Client: The target is a DUF1684 domain-containing protein: MKIRMCLLFFSLIVISCGKNYTSEEKEYISKIEKHRQKNDDFMKNNPDSPFNFKGKVHFEPLKYYEPDPNFVFKSELYGYNKKDTIVIFGTKGEERKVVRYGYVKLNYKDDELRVNVYEGTSKSGEKYFSIWFTDKTTGEETYGVGRYIDFELNPDKDFIYTIDFNLAYNPYCAYSPDYSCAIPTKEDYIALAIEAGEKNFH

The starting minibinder is: NEEAEDDRRARTAMRLLSEQRTKEGHRLVRETMAAADSDDAEERRAHLDEMERRLRDEGANLDDDGDDPPDLPPR

Structure prediction before any mutation:
């Protein structure tokens, strides 16, 4: 009786519950899943990862929302008339000077939202770009200090960026007390429940 | 001066709360960062006082300045 119930249940799942992704969406989902496997391998085994740097921290596979193509956005990079240099804080209490370099626009349903792109300077003096954000999931299903998306500046002024929240990740301070992470400002809050990308590790 | 001391206290409190890695500690840190640009000094002081109150209740040493400056995260 249970075996017949299990077979019937399994058949219903296979037949009636399948999500109808396009071929392009299936390929995209596969890319995200492969990226996540590579990231787990890096976090577990690479001596530069937050689980191995300055001593081993217990590793478990990272936790994610299922890939969702609806959280992939396209935008130009918009400039500010005057780029502000602001002071932010890291989770270890240090001050950082960063530049609000520009912003991208998210078109979600009927809303247009701005997401700041920051320019920072590494200890070696190299410029880097990043998105730091909080949203309605922050401190609930996602890391309480916020999440990051990498940004690589393109020299083409008309370049269309892909802002993919399925690639949102926890900063390294989520895994190790040895790291300090930029704390997103009030203007870096996105008034959405972004149920995509990395979830709380603990 | 008094503002400089409040800034030092706020940084220490945010560090200690962040190092606890608790939901409530992170909430206080986020709300304090969000208030940092406020012109309302009473709002800024209230967040500082709440952070320190929680840390005292938990037995933290509010005079712990920490060690060497932390490494900046790459990401």
């Amino acid at each position: 009786m249970k075996i017949r119930m299990c077979l019937l249940f399994f058949s219903l799942i296979v037949i009636s519950c399948g999500k109808n992704y396009t071929s392009e969406e299936k390929e995209y989902i596969s890319k995200i899943e492969k990226h996540r496997q590579k990231n787990d391998d890096f976090m577990k085994n690479n001596p530069d990862s937050p689980f191995n740097f300055k001593g081993k921290v217990h590793f478990e596979p990272l936790k994610y929302y299922e890939p969702d193509p609806n959280f992939v956005f396209k935008s130009e990079l918009y400039g500010y008339n005057k780029k502000d240099t602001i002071v932010i804080f890291g989770t270890k209490g240090e001050e950082r000077k960063v530049v609000r370099y520009g912003y991208v626009k998210l078109n979600y349903k009927d809303d247009e939202l701005r997401v700041n792109v920051y320019e920072g300077t590494s200890k070696s003096g190299e410029k880097y770009f990043s998105i730091w954000f909080t949203d309605k999931t922050t401190g609930e299903e996602t890391y309480g200090v916020g999440r990051y998306i990498d940004f690589e500046l393109n020299p083409d002024k008309d370049f269309i960026y892909t802002i993919d929240f399925n690639l949102a990740y926890n900063p390294y301070c989520a895994y190790s007390p040895d790291y300090s992470c930029a704390i997103p400002t009030k203007e870096d809050y996105i008034a959405l429940a972004i149920e995509a990308g990395e979830k709380n590790f603990h | 001066n008094e503002e400089a001391e409040d800034d030092r206290r706020a940084r220490t409190a945010m560090r200690l709360l962040s190092e606890q890695r608790t939901k409530e500690g992170h909430r206080l840190v986020r709300e304090t960062m969000a208030a940092a640009d406020s012109d309302d000094a009473e709002e800024r002081r209230a967040h500082l006082d709440e952070m320190e109150r929680r840390l005292r209740d938990e037995g933290a040493n509010l005079d712990d300045d920490g060690d060497d400056p932390p490494d900046l995260p790459p990401r």

Consultant: All structures and binding outcomes here are computed predictions, not laboratory measurements.

Client: The first trial makes two binder swaps, Arg11Met and Ser18Ala. In helix 1, Arg11 touches target Phe89 and Gly93 and forms a salt bridge with Glu95, while Ser18 meets target Thr91. What is the binding outcome?

Consultant: Predicted binding is severely impaired, so the starting design remains the incumbent. No reliable bound arrangement emerges. Losing a charge pair or a hydroxyl could be responsible, but the swaps cannot be separated.

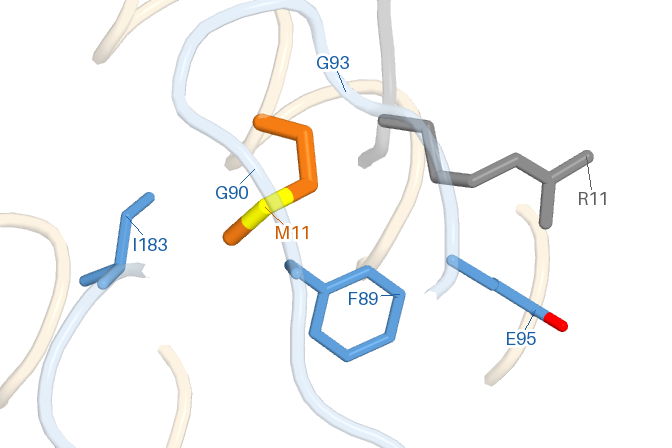
Arg11Met, with the old side chain gray, the new one orange, and target residues including Phe89, Gly93 and Glu95 blue. Each close-up shows one of several predicted models, with close polar atoms joined by dashes; some don't hold up in repeat predictions, and the text doesn't count them.

Client: Binder Arg21, in the loop between helices, hydrogen-bonds to the backbone of target Cys173 and Ala174. Is Arg21Gly an improvement?

Consultant: No, it's predicted to be a large step backward and is dropped. The binder has no dependable placement. Glycine removes those bonds and adds flexibility, which this particular design may have too little support elsewhere to tolerate.

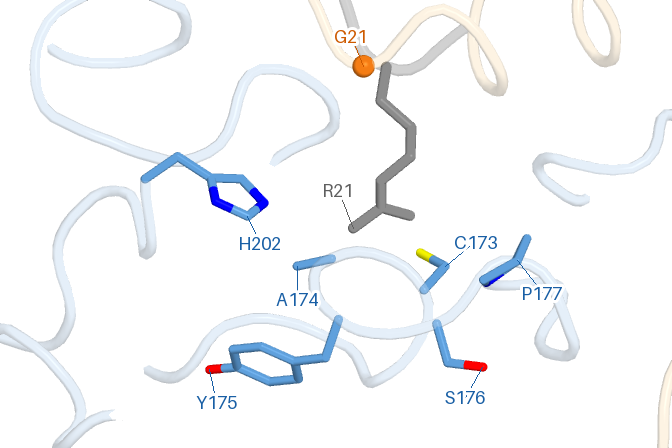
Arg21Gly beside target Cys173, Ala174 and Pro177.

Client: Met14, in the binder's first helix, rests against target Phe89. Tell me plainly whether Met14Ile helps or harms.

Consultant: It helps predicted binding greatly and gives the new incumbent. Ile14 touches target Thr91 and Ile183 as well as Phe89. Elsewhere, binder Asp7 reaches target Phe89, and binder Pro69 reaches target Lys92 and Glu94. A branched, less flexible side chain probably fits this largely hydrophobic patch more snugly.

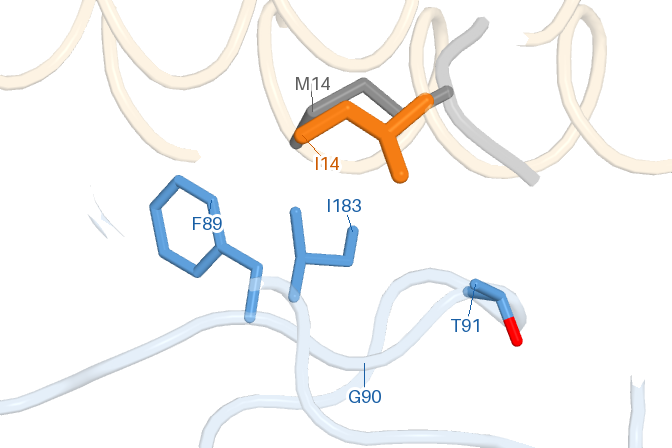
Met14Ile among target Phe89, Thr91 and Ile183.

Client: How do Ala10Ile and Arg21Asn affect the bound state? Binder Ala10, in helix 1, only grazes target Phe89. Arg21 makes its backbone bonds and now also touches target Pro177.

Consultant: The modelled bound state is destabilised, and neither swap is kept. Ile10 leans on target Phe89, but binder Asp7 loses that contact and Asn21 finds no lasting partner. Asparagine is probably too short to reach the target backbone, though either swap could contribute.

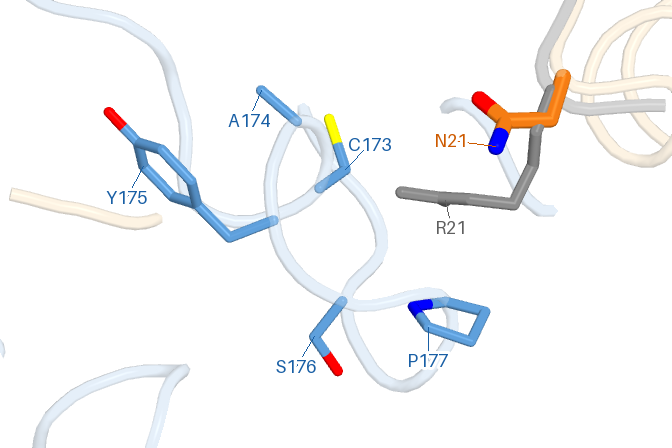
Arg21Asn near target Cys173, Ala174 and Pro177.

Client: Characterise the outcome of Ala10Leu with Arg21Trp, replacing the same alanine by target Phe89 and the same backbone-bonding arginine.

Consultant: Impaired binding is predicted, so the incumbent stays. Leu10 meets target Phe89. Trp21 hydrogen-bonds to the backbone of target Cys173 and lies against Tyr175, Ser176, Pro177 and His202. However, binder Asp7, Arg11 and Ile14 lose their respective contacts with target Phe89, Glu95 and Thr91. The added bulk may shift helix 1, costing more than it gains.

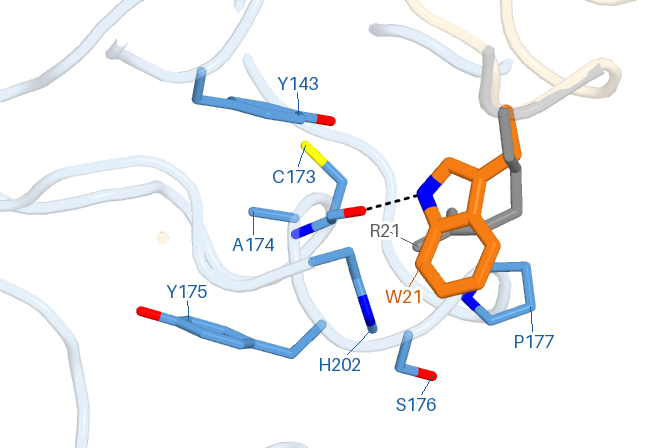
Arg21Trp with target Cys173, Tyr175, Ser176, Pro177 and His202.

Client: The binder's tail ends in Arg75, which pairs with target Asp150, touches Tyr169 and Tyr172, and shares a backbone hydrogen bond with Tyr172. Does Arg75Gln improve on the incumbent?

Consultant: No, it's predicted to be on par and is not adopted. Gln75 only brushes those target residues. The salt bridge seems to add little here, perhaps because a chain end is mobile and water competes for its charge.

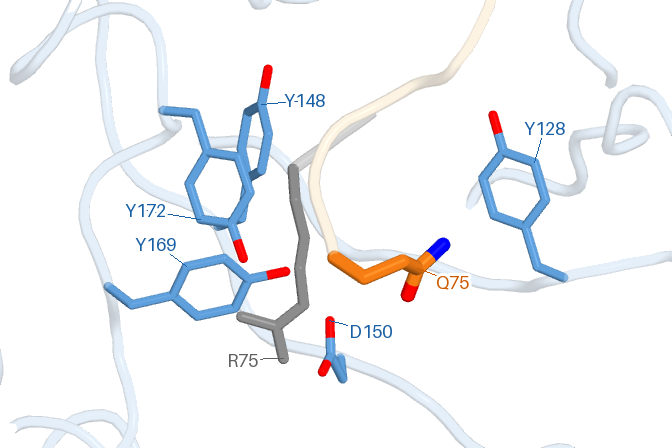
Arg75Gln near target Asp150, Tyr169 and Tyr172.

Client: Does Asp7Arg with Arg21Gly help or harm? Binder Asp7, in helix 1, touches target Phe89 and sits near the similarly charged Glu95. Arg21 still holds target Cys173, Ala174 and Pro177.

Consultant: Neither, really, in the prediction, so the incumbent stands. Arg7 keeps target Phe89 and forms a salt bridge with Glu95, while Gly21 makes no stable contact. Binder Ala10 and Ala36 settle against target Phe89, and binder Ile14 loses target Thr91 and Ile183. Turning repulsion into attraction may offset the glycine, but Ile14 was also absent when Arg21Gly came alone, so Arg7 cannot take sole credit.

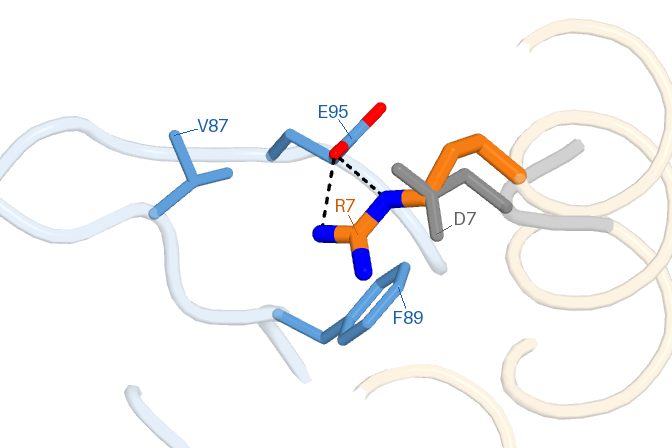
Asp7Arg beside target Val87, Phe89 and Glu95.

Client: In helix 2, binder Arg30 touches target Thr138 and hydrogen-bonds to the backbone of Gly144. What does Arg30Asn do to the bound state?

Consultant: It is strongly destabilised in the model, and the swap is discarded. Asn30 merely skims target Ile183 and Pro184, and binder Asp7 and Ile14 lose contacts too. Arginine's long reach to the target backbone probably helps position both helices.

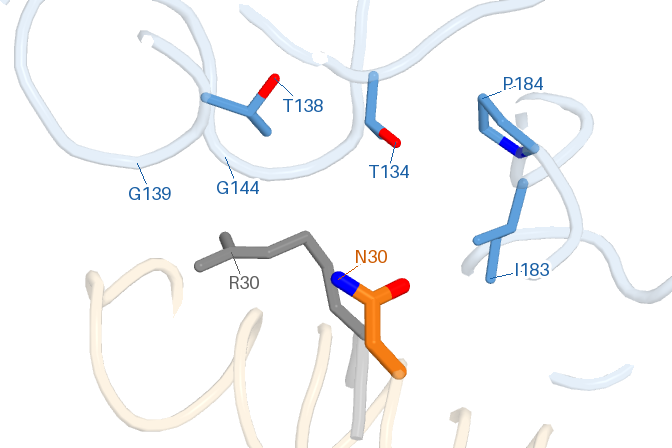
Arg30Asn among target Thr138, Gly144, Ile183 and Pro184.

Client: In the binder's tail, Pro69 touches target Lys92 and Glu94, and Leu72 touches target Phe53 and Tyr179. What is the outcome of Pro69Ala with Leu72Ala?

Consultant: Predicted binding is essentially unchanged, and the incumbent stays. Ala69 retains target Lys92, and Ala72 retains target Tyr179. The additional packing of the larger side chains appears dispensable in this arrangement.

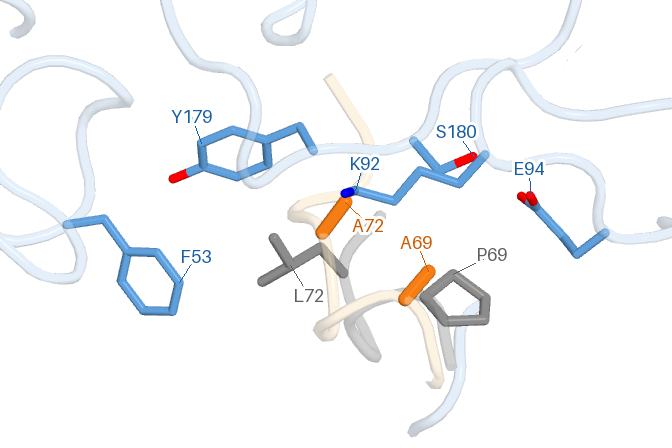
Pro69Ala and Leu72Ala with target Phe53, Lys92, Glu94 and Tyr179.

Client: Is Arg21Ala with Leu72Phe an improvement? It replaces the arginine bonded to target Cys173 and Ala174, and the leucine against target Phe53 and Tyr179.

Consultant: No, it's a predicted step backward and is left behind. Ala21 has no steady partner, and Phe72 lies against target Arg96 instead of the aromatic rings. Losing Arg21's bonds without compensation is a plausible cause, though the phenylalanine may share the blame.

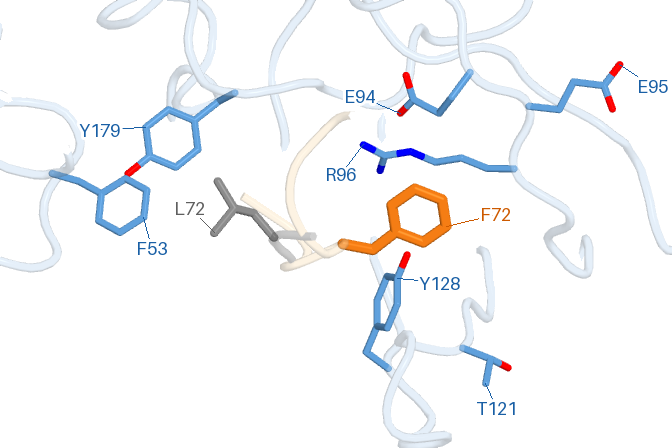
Leu72Phe near target Phe53, Arg96 and Tyr179.

Client: Also in the tail, binder Asp71 touches target Lys123, while Pro73 has no consistent contact. Do Asp71Leu and Pro73Ser help or harm?

Consultant: They help predicted binding, and both join the incumbent. Leu71 nestles against target Phe53, Asp178 and Tyr179. Ser73 hydrogen-bonds to the backbone of target Tyr172 and touches Cys181. Both form backbone-to-backbone bonds with target Ser180, while binder Pro69 loses its contacts. Leucine probably suits the aromatic patch, and serine offers a hydroxyl and a backbone NH that proline lacks. Their individual contributions are unknown.

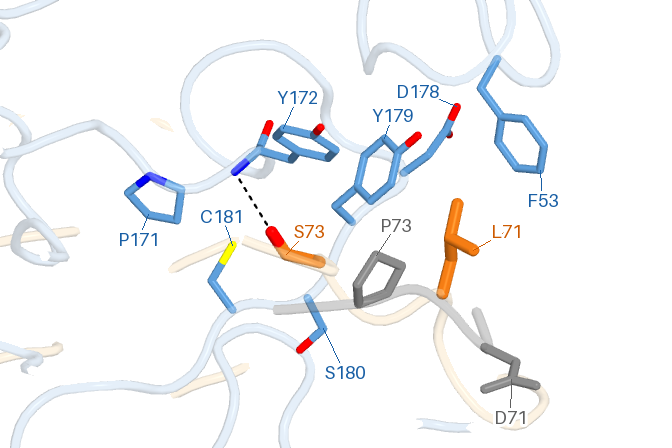
Asp71Leu and Pro73Ser, with the old binder laid onto the new pose, beside target Phe53, Tyr172, Tyr179 and Ser180.

Client: In helix 2, binder His26 lies against target Tyr143, Gly144 and Val145, and Ala34 against target Lys186. How do His26Arg and Ala34Lys affect the bound state?

Consultant: It is predicted to be greatly destabilised, so neither is retained. There is no trustworthy pose to inspect. Arginine may fit poorly where the compact ring sat, and Lys34 may repel target Lys186.

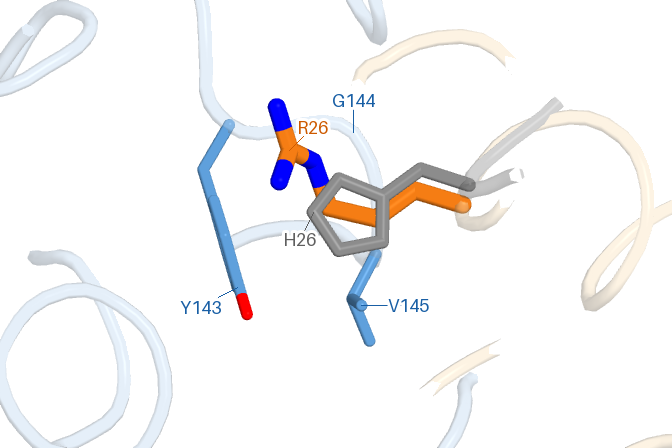
His26Arg beside target Tyr143, Gly144 and Val145.

Client: Characterise Arg15Asp with Val29Phe. Binder Arg15, in helix 1, touches target Lys92, and Val29, in helix 2, touches target Ile183.

Consultant: Computed binding is heavily impaired, and the incumbent holds. No convincing complex forms, so contacts cannot settle the cause. Phenylalanine might crowd target Ile183, or the short aspartate might lose arginine's packing despite its favorable charge beside target Lys92.

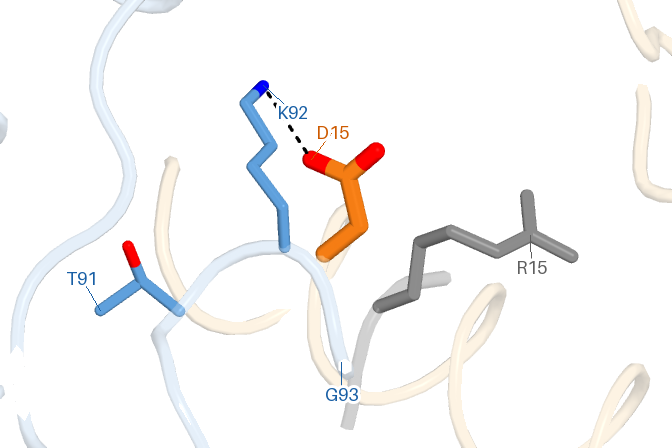
Arg15Asp near target Thr91, Lys92 and Gly93.

Client: Binder Ala13, in helix 1, has no regular target contact. Met33, in helix 2, touches target Ile88, Phe89, Ile183 and Thr185. Is Ala13Leu with Met33Val an improvement?

Consultant: No, it's on par in the prediction and is not carried forward. Leu13 also lacks a steady partner, while Val33 keeps target Phe89 and Ile183. Helix 1 sheds some contacts as well. A smaller hydrophobic residue seems sufficient at binder position 33.

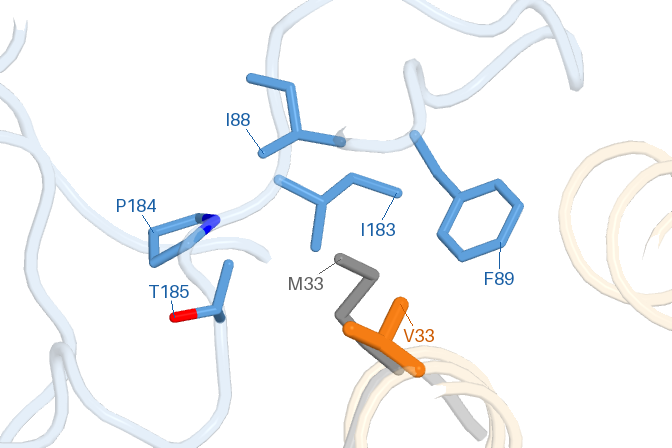
Met33Val among target Ile88, Phe89, Ile183 and Thr185.

Client: Does Met33Val with Pro69Asp help or harm? Binder Met33 has that same packing, and Pro69 now has no settled contact.

Consultant: The pair helps predicted binding and becomes part of the incumbent. Asp69 forms a salt bridge with target Lys123, which binder Leu72 now touches too. Val33 keeps only target Ile183, and binder Arg11 loses its salt bridge to target Glu95. Since Met33Val brought no gain alongside Ala13Leu, the new charge pair is the likelier explanation, though Pro69Asp is not assessed alone.

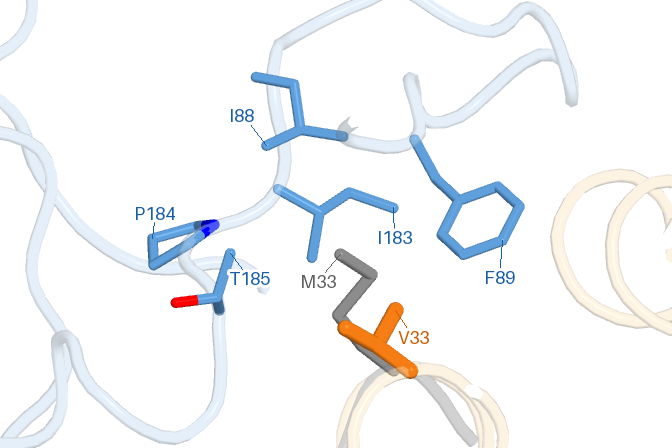
Met33Val with target Phe89, Ile183 and Pro184.

Client: Binder Pro70 touches target Lys92, Glu94 and Ser180, and its backbone hydrogen-bonds to Lys123. Binder Arg75 pairs with target Asp150 and touches Tyr169. What is the impact of Pro70Asp with Arg75Leu?

Consultant: The modelled bound state is destabilised, so both are set aside. Asp70 pairs with target Lys54, and Leu75 moves onto target Tyr128, Ser130 and Tyr148. Binder Asp69 loses its salt bridge, while Leu71 and Ser73 lose their respective bonds to target Ser180 and Tyr172. New partners or the loss of proline's rigidity may pull the tail out of register.

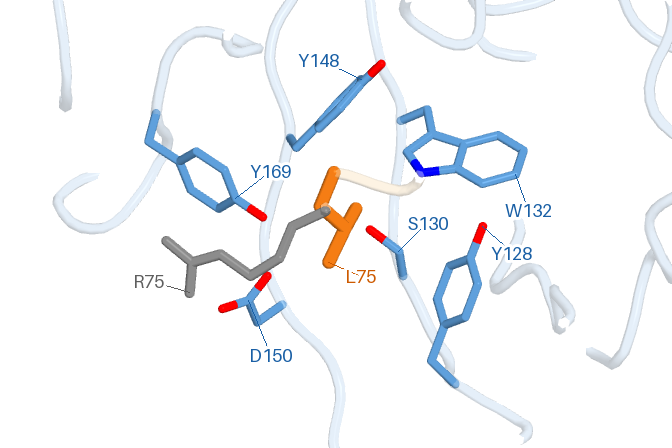
Arg75Leu near target Tyr128, Ser130, Tyr148 and Asp150.

Client: What is the outcome of Ala10Leu with Arg75Lys? Binder Ala10 still grazes target Phe89, and Arg75 engages target Asp150 and Tyr169.

Consultant: Expected binding is about the same, so the incumbent remains. Leu10 rests on target Phe89, which binder Ala36 leaves. Lys75 preserves the salt bridge with target Asp150, touches Tyr128 and bonds through its own backbone to Trp132. These look like exchanges of comparable interactions.

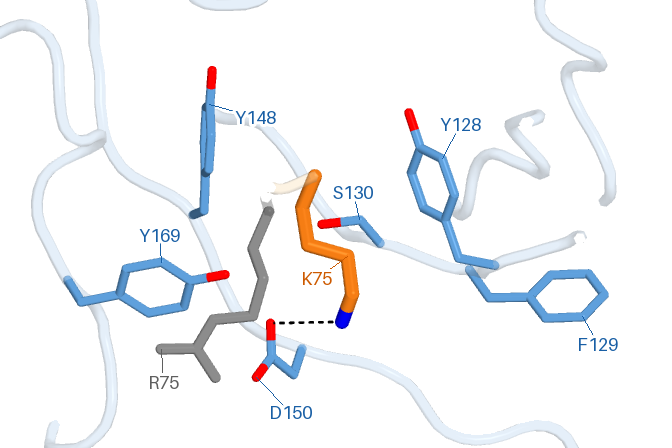
Arg75Lys beside target Tyr128, Asp150 and Tyr169.

Client: Which design is best overall?

Consultant: The one carrying Met14Ile, Met33Val, Pro69Asp, Asp71Leu and Pro73Ser. Its interface is confidently modelled, and its predicted binding is far better than the start's. Its sequence is: NEEAEDDRRARTAIRLLSEQRTKEGHRLVRETVAAADSDDAEERRAHLDEMERRLRDEGANLDDDGDDDPLLSPR

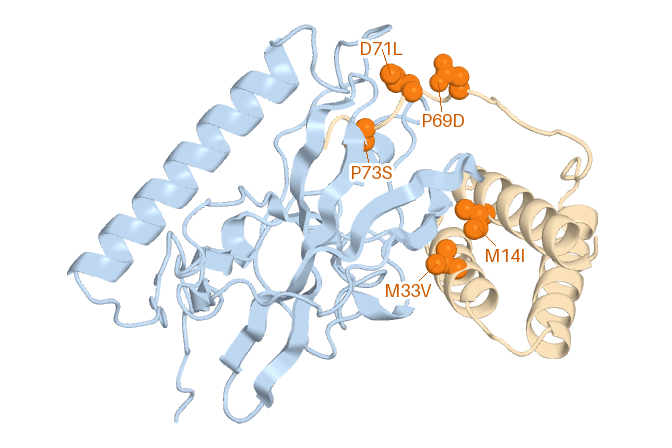
The whole final complex, with the target pale blue, the binder pale orange and side chains that differ from the start as orange spheres.

Client: What does this target want from a binder?

Consultant: The predictions favor compact hydrophobic side chains against target Phe89 and Ile183, most clearly binder Ile14, accompanied by Val29 and Val33. They also favor long hydrogen-bond donors that reach the target backbone: Arg30 toward target Gly144, and Arg21 toward target Cys173.

In the binder's tail, they favor an acid at 69 facing target Lys123, leucine at 71 against target Phe53 and Tyr179, and serine at 73 bonding to target Tyr172 and Ser180, although these gains come from paired swaps. Binder position 75 tolerates glutamine or lysine, and extra bulk at 10 shows no benefit.

The predictions argue against shortening Arg30 or replacing Arg21 without compensation. They also favor keeping binder Arg11, Arg15, Ser18, His26, Val29, Ala34 and Pro70, with the caution that each was changed only alongside another residue. Avoid pursuing new contacts that dislodge the helices or the tail's backbone bonds.